The target is the large ribosomal subunit protein eL20 from Methanomethylophilaceae, and the binder is a nanobody.

Target sequence: MKAFRITGTYANPRKRQDFSIEMSGIDEVAVREKALSTLGSKHKLKRREIEIESIVEVPRDQVQSHVVQYEIGE

Starting nanobody: QVQLQESGGGLVQAGDSLRLSCAASGRTDSDYSFGWFRQAPGKEREFVAGIVILYVLTHYADFVKGRFTISRDNVKNTVYLQMNSLKPEDTAVYYCAAVRGTDLADEEGEFAYWGQGTQVTVSS

In silico complex, binder last:
């Protein structure tokens, strides 16, 4: 389980906004799907409204989210 | 129950950088979201940037265009707005806001707690 930071944009009905979120996953493919599902379910964004621009692994000591810290084995 | 205090505003020149701070008192742990708004004279208050603490989910208004960065210091319970490449159009009173929840919030009415604001003036 590794930590990633996913960065991209999403469509607000009238304006497009940049976003960045921390997620845990096995690899980039898994974390991409997890980020899309989380943004869609918790933040009411459809997948077609979300554009992912980068996915970067985050070193364990730089993870800020307590949920991600727990998920990667703390 | 949550009190917010902005600081770091001032008079700067175009192209300069400035860092605003929002100190939160009370319990604003992982289930809170914060936002920065701004209001120029004669204009409506507008969203600048927000952070959902639980996921470190940050989001920005389109006009920011990568110039501003919102962040949080977990230890100090302080939210920052780093403003780079400032323009005269960024002149406004900047407000910090907070609400309990993990939804994306980018509208005034979604926030429950507000600071008093800090003036940022950018001269050409």
């Amino acid at each position: 389980m590794k930590a990633f930071r996913i960065t991209g944009t999403y469509a607000n009905p009238r304006k497009r906004q940049d976003f960045s979120i921390e997620m845990s996953g096995i690899d980039e493919v898994a974390v991409r799907e997890k980020a899309l599902s989380t943004l869609g379910s918790k933040h009411k964004l459809k997948r077609r409204e979300i554009e992912i621009e980068s996915i970067v692994e985050v070193p364990r000591d730089q993870v800020q989210s307590h949920v991600v810290q727990y998920e990667i084995g703390e | 129950q949550v009190q917010l205090q902005e600081s770091g505003g001032g008079l700067v020149q175009a192209g300069d950088s400035l860092r605003l701070s929002c100190a939160a008192s009370g319990r604003t742990d992982s289930d809170y979201s914060f936002g920065w708004f701004r209001q120029a004279p004669g204009k409506e208050r507008e969203f600048v940037a927000g952070i959902v603490i639980l996921y470190v989910l940050t989001h920005y208004a389109d006009f920011v265009k990568g110039r501003f960065t919102i962040s949080r210091d977990n230890v100090k319970n302080t939210v920052y707005l780093q403003m780079n490449s400032l323009k005269p159009e960024d002149t406004a009173v900047y407000y910090c806001a907070a609400v309990r929840g993990t939804d994306l919030a980018d509208e005034e009415g979604e926030f429950a707690y507000w600071g008093q604001g800090t003036q940022v003036t950018v001269s050409s």

The site spans the target's strand residues Y10, N12 and K15 to M23, a helical patch with T38, L39, K42 and H43, the loop residues K44 and L45, and the stretch from Q64 to E71. Numbering is sequential along each chain and follows no antibody scheme. All structures and outcomes here come from calculation, and none from experiment.

## Round 1: CDR2

The nanobody takes Y55→F, L57→I and T58→V, and predicted affinity is lower than at the start. The changes remove two hydroxyls and move a branch point toward the backbone. Neither design has a reliable placement on the target, so contacts cannot explain the difference.

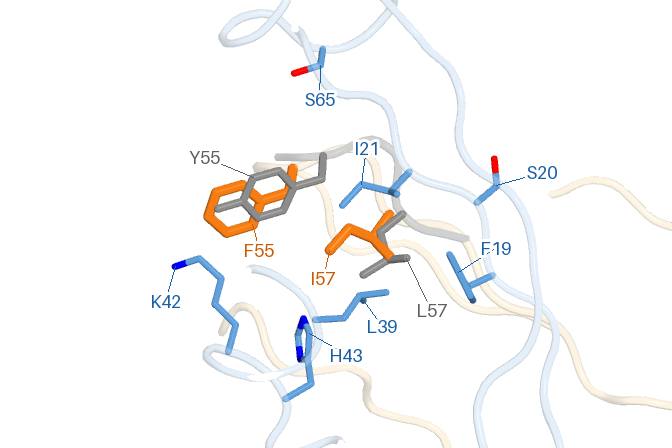
Y55→F and L57→I near target F19, I21, L39 and H43, with old side chains gray, new ones orange and target residues blue. In every panel, a dashed line is a polar contact in that particular model; some don't hold up in repeat predictions, and the text doesn't count them.

## Round 2: CDR2 and CDR3

V56→W in CDR2 and T102→V in CDR3 are predicted to strengthen binding greatly. A well-defined complex appears, with W56 lying against target E22 and Q64 and the backbone of V102 hydrogen-bonding to target H43. Tryptophan's broad ring may suit the carbon stems of those long polar side chains, though either change could be responsible. Both are carried forward.

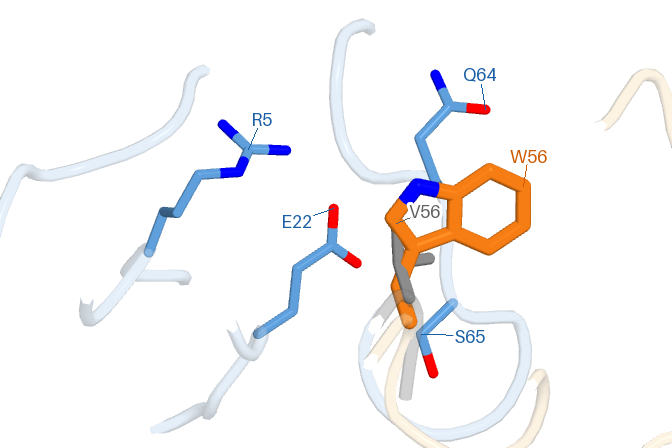
V56→W with target E22, Q64 and S65.

## Round 3: CDR2 and CDR3

With Y55→H and L57→F in CDR2 and L104→S in CDR3, the design comes out behind in the prediction. H55 keeps tyrosine's backbone pairing with target E22 and its packing on I21 and M23, but loses T38, V67 and V68. F57 meets the same target residues as leucine: F19, I21, L39 and H43. S104 gives up target Y10 and L45 for H43. Reduced nonpolar coverage at 55 and 104 is a plausible cost.

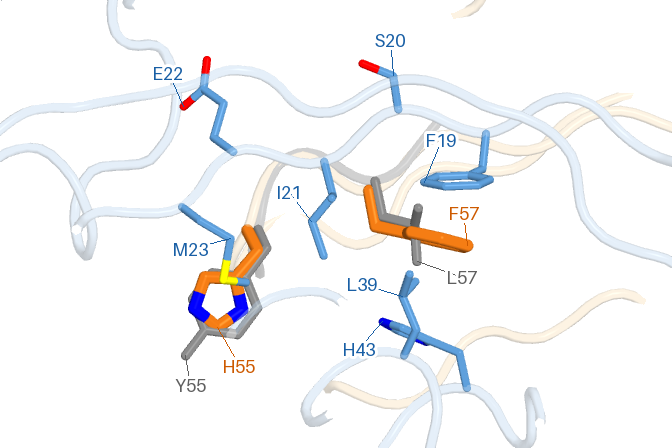
Y55→H and L57→F with target F19, I21, M23, L39 and H43.

## Round 4: CDR2 and CDR3

T58→Y in CDR2 and L104→F in CDR3 make the nanobody much less likely to bind, by the model. Beforehand, T58 pairs its backbone with target S20, and L104 rests on target Y10 and L45. With the two rings in place the pose becomes uncertain, and whether either is too bulky remains open.

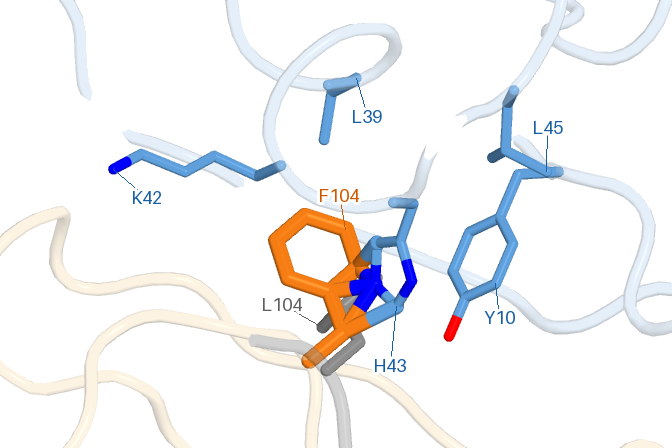
L104→F with target Y10, H43 and L45.

## Round 5: CDR1 and CDR3

Y32→W in CDR1 joins V102→T and L104→R in CDR3, and predicted affinity is higher. R104 keeps leucine's contacts with target Y10 and L45, adds packing on H43, and hydrogen-bonds to Q17 and, through its backbone, to H43. Arginine offers a long nonpolar stem and a polar tip, which seems to suit this mixed surface. Binder E107 also gains a salt bridge to target K15.

Position 32 has no stable contact either way, and T102 only grazes target K42 and H43, having lost valine's backbone bond. All three changes stay.

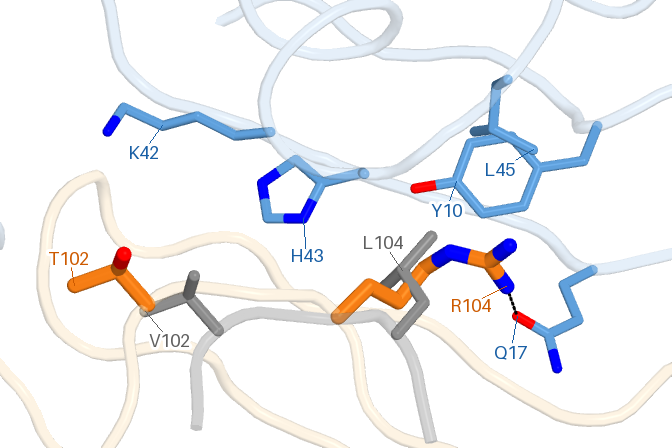
L104→R and V102→T with target Y10, Q17, K42, H43 and L45.

## Round 6: CDR1 and CDR3

The prediction puts S33→T in CDR1 with R104→L in CDR3 far behind the best design so far. Position 33 makes no lasting contact in either form. L104 still touches target Y10 and H43 but loses L45 and both hydrogen bonds, which points to arginine's reach and polarity without isolating them.

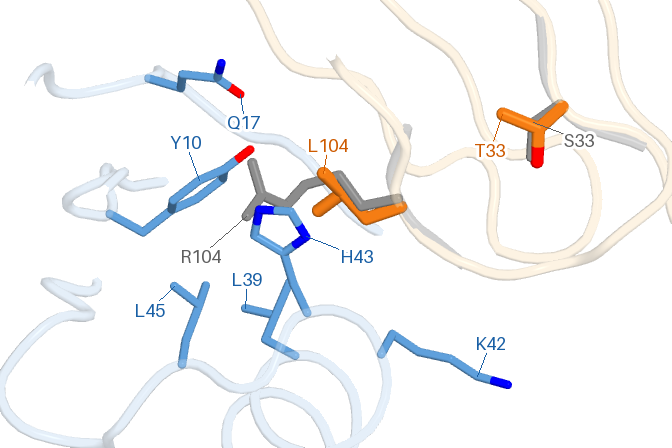
R104→L and S33→T with target Y10, Q17, H43 and L45.

## Round 7: CDR2 and CDR3

W56→V in CDR2 and R104→L in CDR3 are predicted to be very harmful. Valine touches the same target residues as tryptophan, E22, Q64 and S65, but presumably covers less of them. L104 again loses target Q17 and L45, and binder Y55 slips off target V67 and V68. Both changed positions may contribute.

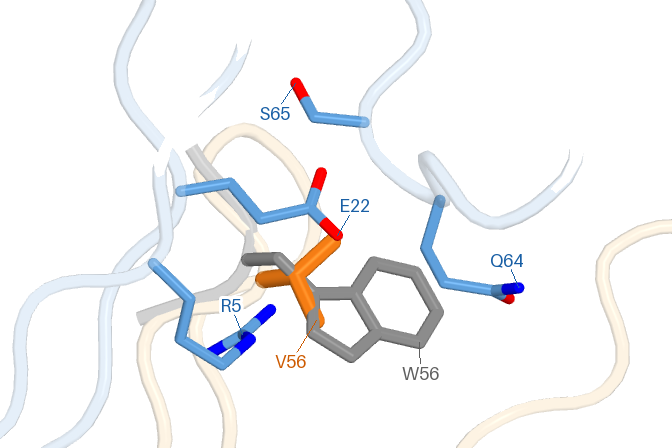
W56→V with target E22, Q64 and S65.

## Round 8: CDR2 and CDR3

Predicted affinity is much lower with Y55→F and L57→N in CDR2 and D106→L in CDR3. No dependable pose remains. Asparagine puts a polar amide where leucine meets the largely nonpolar target cluster of F19, I21, L39 and H43. L106 cannot make aspartate's salt bridge to target K15 or its hydrogen bond to Q17, and F55 lacks a hydroxyl. Any of these could matter.

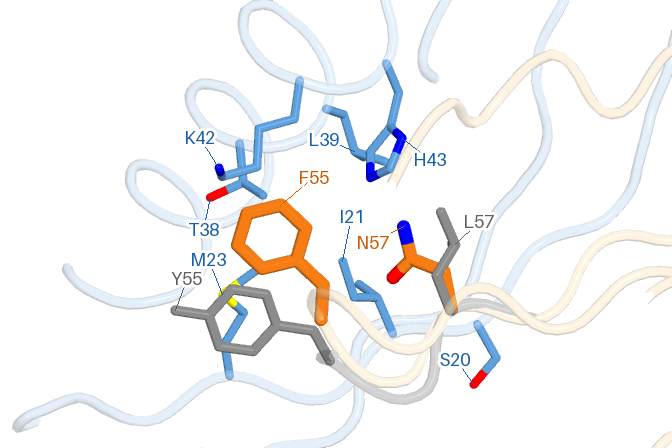
Y55→F and L57→N, laid onto the earlier design's pose, with target I21, M23, L39 and H43.

## Round 9: All three CDRs

S33→T in CDR1, W56→A in CDR2 and D103→E in CDR3 are predicted to weaken binding sharply. T33 stays out of steady contact, and E103 merely brushes target K42, H43 and K44. A56 still borders target E22, Q64 and S65, but binder Y55 loses target M23, V67 and V68. As in round 7, this suggests that a large ring at 56 helps seat its neighbor.

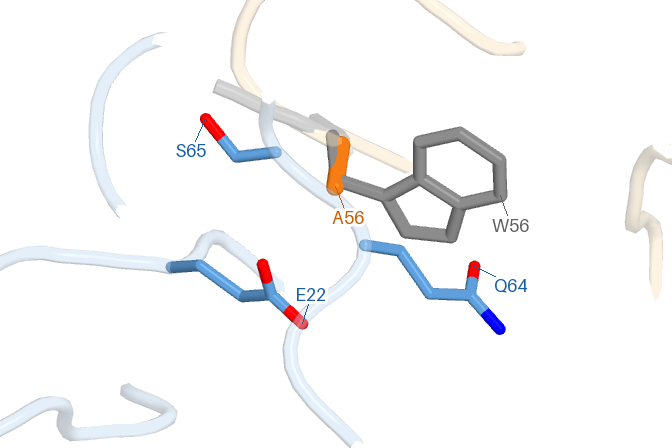
W56→A with target E22, Q64 and S65.

## Round 10: CDR2 and CDR3

A variant with W56→Y in CDR2 and D106→Q in CDR3 is less likely to bind, by the model. Tyrosine keeps target E22 and Q64 but misses S65. The neutral Q106 hydrogen-bonds to target N12 and Q17, while the salt bridges from both 106 and binder E107 to target K15 disappear.

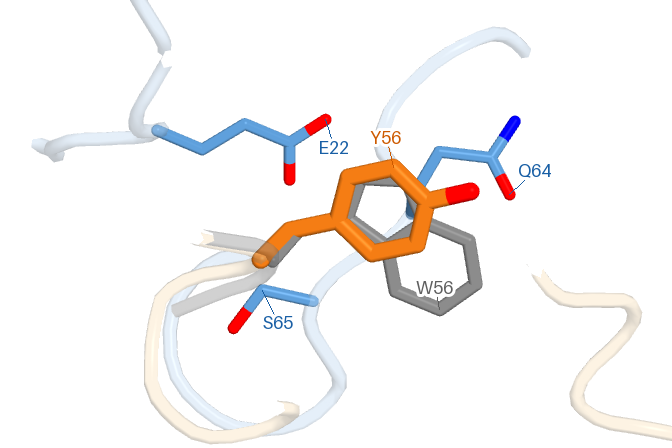
W56→Y with target E22, Q64 and S65.

## Round 11: CDR2 and CDR3

W56→Y in CDR2, now paired with D106→S in CDR3, comes out behind in the prediction. Y56 again misses target S65, and the short S106 holds no steady contact. Binder H59 also loses target Q17 and F19. The smaller ring is common to rounds 10 and 11, but so is the lost charge at 106.

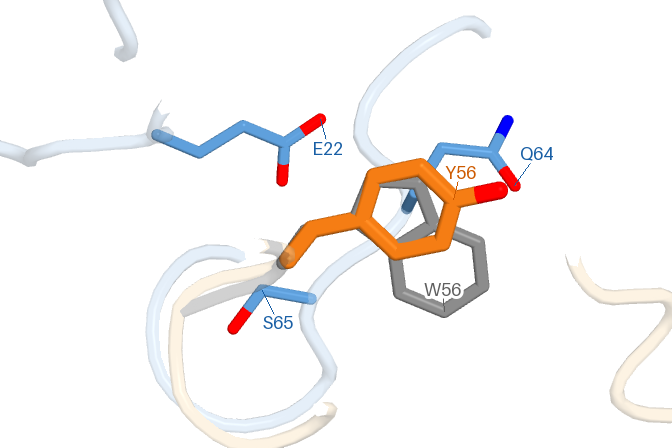
W56→Y with target E22, Q64 and S65.

## Round 12: CDR2 and CDR3

For T58→G in CDR2 and D106→E in CDR3, predicted affinity is far lower. The model can no longer place the nanobody with confidence. Glutamate keeps the charge that faces target K15, at greater length. Glycine makes a backbone more flexible and may loosen the pairing of 58 with target S20.

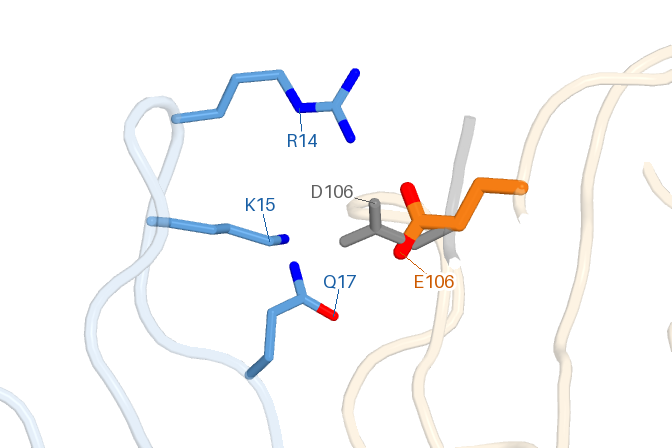
D106→E with target R14, K15 and Q17.

## Round 13: CDR2 and CDR3

T58→V in CDR2, with T102→W and E107→Y in CDR3, is predicted to weaken binding. V58 keeps the backbone bond to target S20 and adds packing there, while W102 spreads over target T38, K42 and H43. However, Y107 makes no stable contact, and target K15 loses its salt bridges to both 107 and binder D106. The extra packing apparently fails to make up for what is lost.

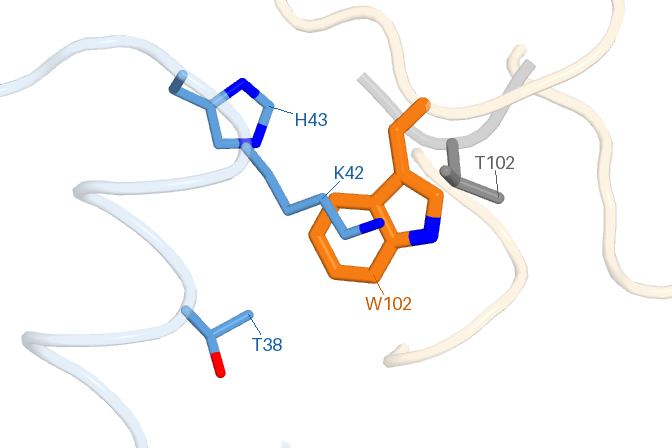
T102→W with target T38, K42 and H43.

## Round 14: CDR2 and CDR3

L54→I in CDR2 and D106→G in CDR3 are predicted to be harmless, leaving the outcome about level. Isoleucine preserves leucine's backbone bond to target S65 and its packing on V67. Glycine drops the contacts with target K15 and Q17, while binder H59 and D103 gain contacts with target H43. D106 therefore looks dispensable here, which shifts suspicion in rounds 10 and 11 toward W56→Y. Neither change is kept.

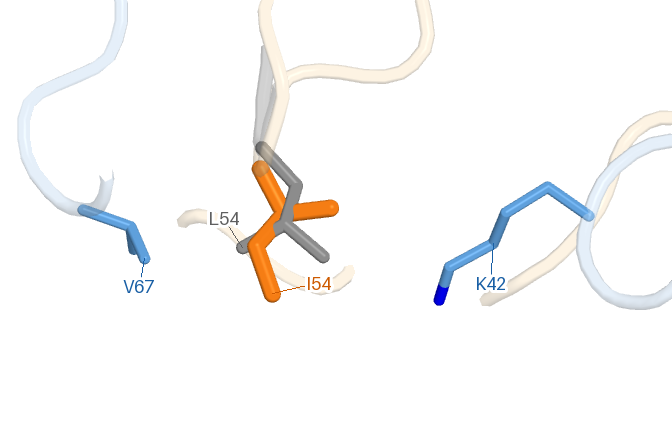
L54→I with target K42 and V67.

## Round 15: CDR2 and CDR3

With Y55→F in CDR2 and D103→S in CDR3, the design falls far behind in the prediction. F55 retains target I21 and the backbone pairing with E22, but trades M23, V67 and V68 for T38 and K42. S103 gains a hydrogen bond to the backbone of target K42, though it gives up a negative charge near that lysine. Tyrosine's hydroxyl may help orient the ring, but its effect is not isolated.

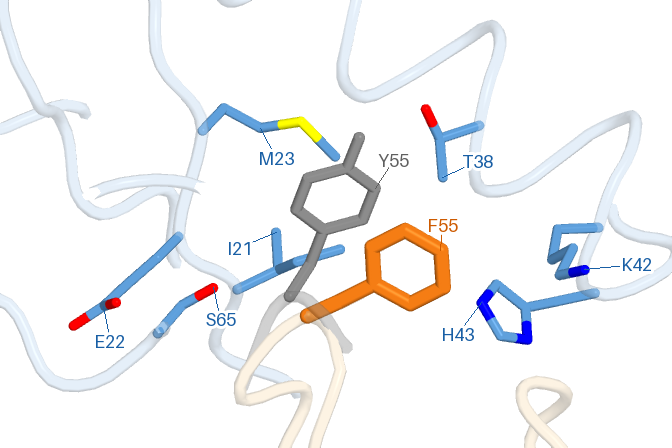
Y55→F with target I21, E22, M23, T38 and K42.

## Round 16: CDR1 and CDR2

S30→A in CDR1 and L57→F in CDR2 make the nanobody much more likely to bind, by the model. Position 30 has no steady contact before or after. F57 keeps target F19, I21, L39 and H43 and also reaches Y10, although binder L54 loses its backbone bond to target S65.

The larger ring probably fills this aromatic-rich patch better. The same change features in round 3 without reaching Y10, so its benefit may depend on having Y55 and R104 around it. Both changes are carried forward.

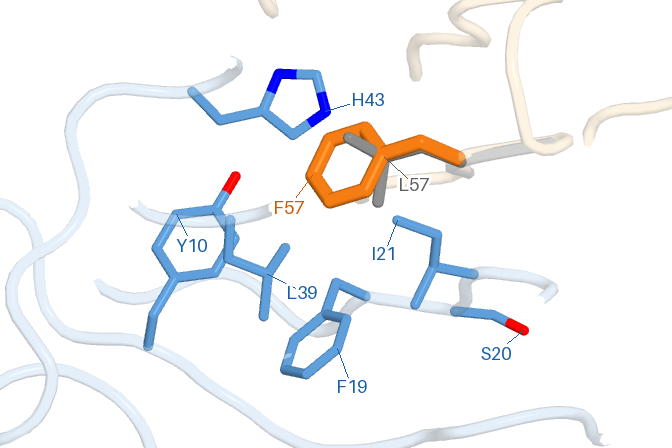
L57→F with target Y10, F19, I21, L39 and H43.

## Round 17: CDR2

V52→D, L54→F and F57→Y are predicted to be very harmful, and no reliable pose survives. Aspartate brings a charge to where valine packs on target H43, and phenylalanine adds bulk where leucine meets target K42. Tyrosine adds a hydroxyl that may be costly to bury near target F19, I21 and L39. The three effects cannot be separated.

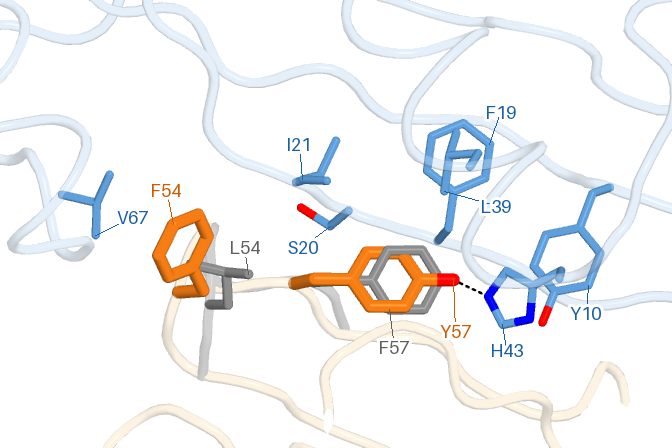
F57→Y and L54→F with target Y10, F19, I21, L39, H43 and V67.

## Round 18: CDR2

Predicted affinity drops steeply with W56→A and F57→L. The placement becomes uncertain once both rings are gone, one from target E22, Q64 and S65 and the other from the patch around F19. Leucine at 57 supports a defined complex in earlier rounds, so the tryptophan may be the larger loss.

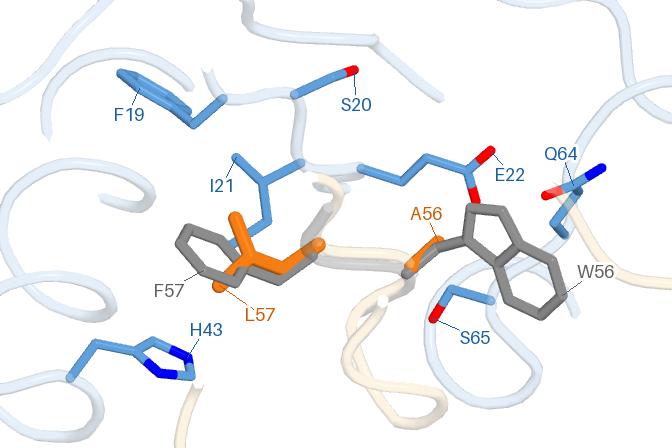
F57→L and W56→A with target F19, I21, E22, H43, Q64 and S65.

## The resulting design

The best design overall comes from round 16. It carries S30→A, Y32→W, V56→W, L57→F and L104→R, has a confidently modelled interface, and comes out far ahead of the start in the prediction.

Final nanobody: QVQLQESGGGLVQAGDSLRLSCAASGRTDADWSFGWFRQAPGKEREFVAGIVILYWFTHYADFVKGRFTISRDNVKNTVYLQMNSLKPEDTAVYYCAAVRGTDRADEEGEFAYWGQGTQVTVSS

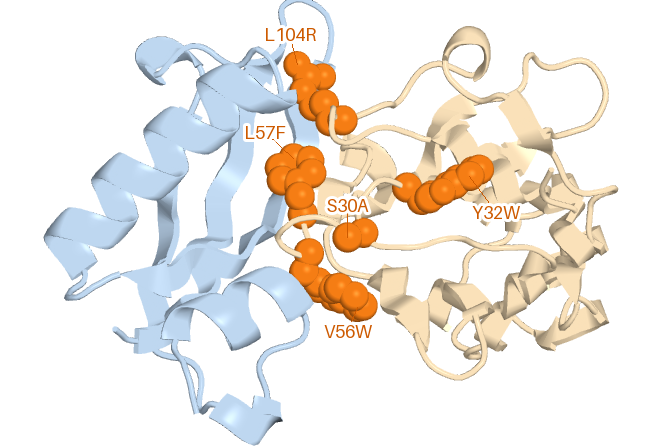
The final complex, with the target pale blue, the binder pale orange and side chains that differ from the start as orange spheres.

## What this target favors

The predictions favor a binder that runs alongside the target's exposed strand. Binder Y55, T58, Y60 and D62 pair backbone to backbone with target E22, S20, D18 and R16, respectively. Binder H59 adds hydrogen bonds to target Y10 and Q17.

On that frame, the model prefers three aromatics in CDR2: tyrosine at 55 against target I21, M23, T38, V67 and V68, tryptophan at 56 over E22, Q64 and S65, and phenylalanine at 57 among Y10, F19, I21, L39 and H43. In CDR3 it favors arginine at 104, packing on target Y10, H43 and L45 and hydrogen-bonding to H43. Acidic residues at 106 and 107 meet target K15, though the one at 106 appears optional.

The predictions argue against a smaller residue at 56, a polar group at 57, replacing Y55 or T58, and returning 104 to leucine. Every round alters several positions together, so these preferences are inferences, firmest where they recur, as at 55, 56 and 104.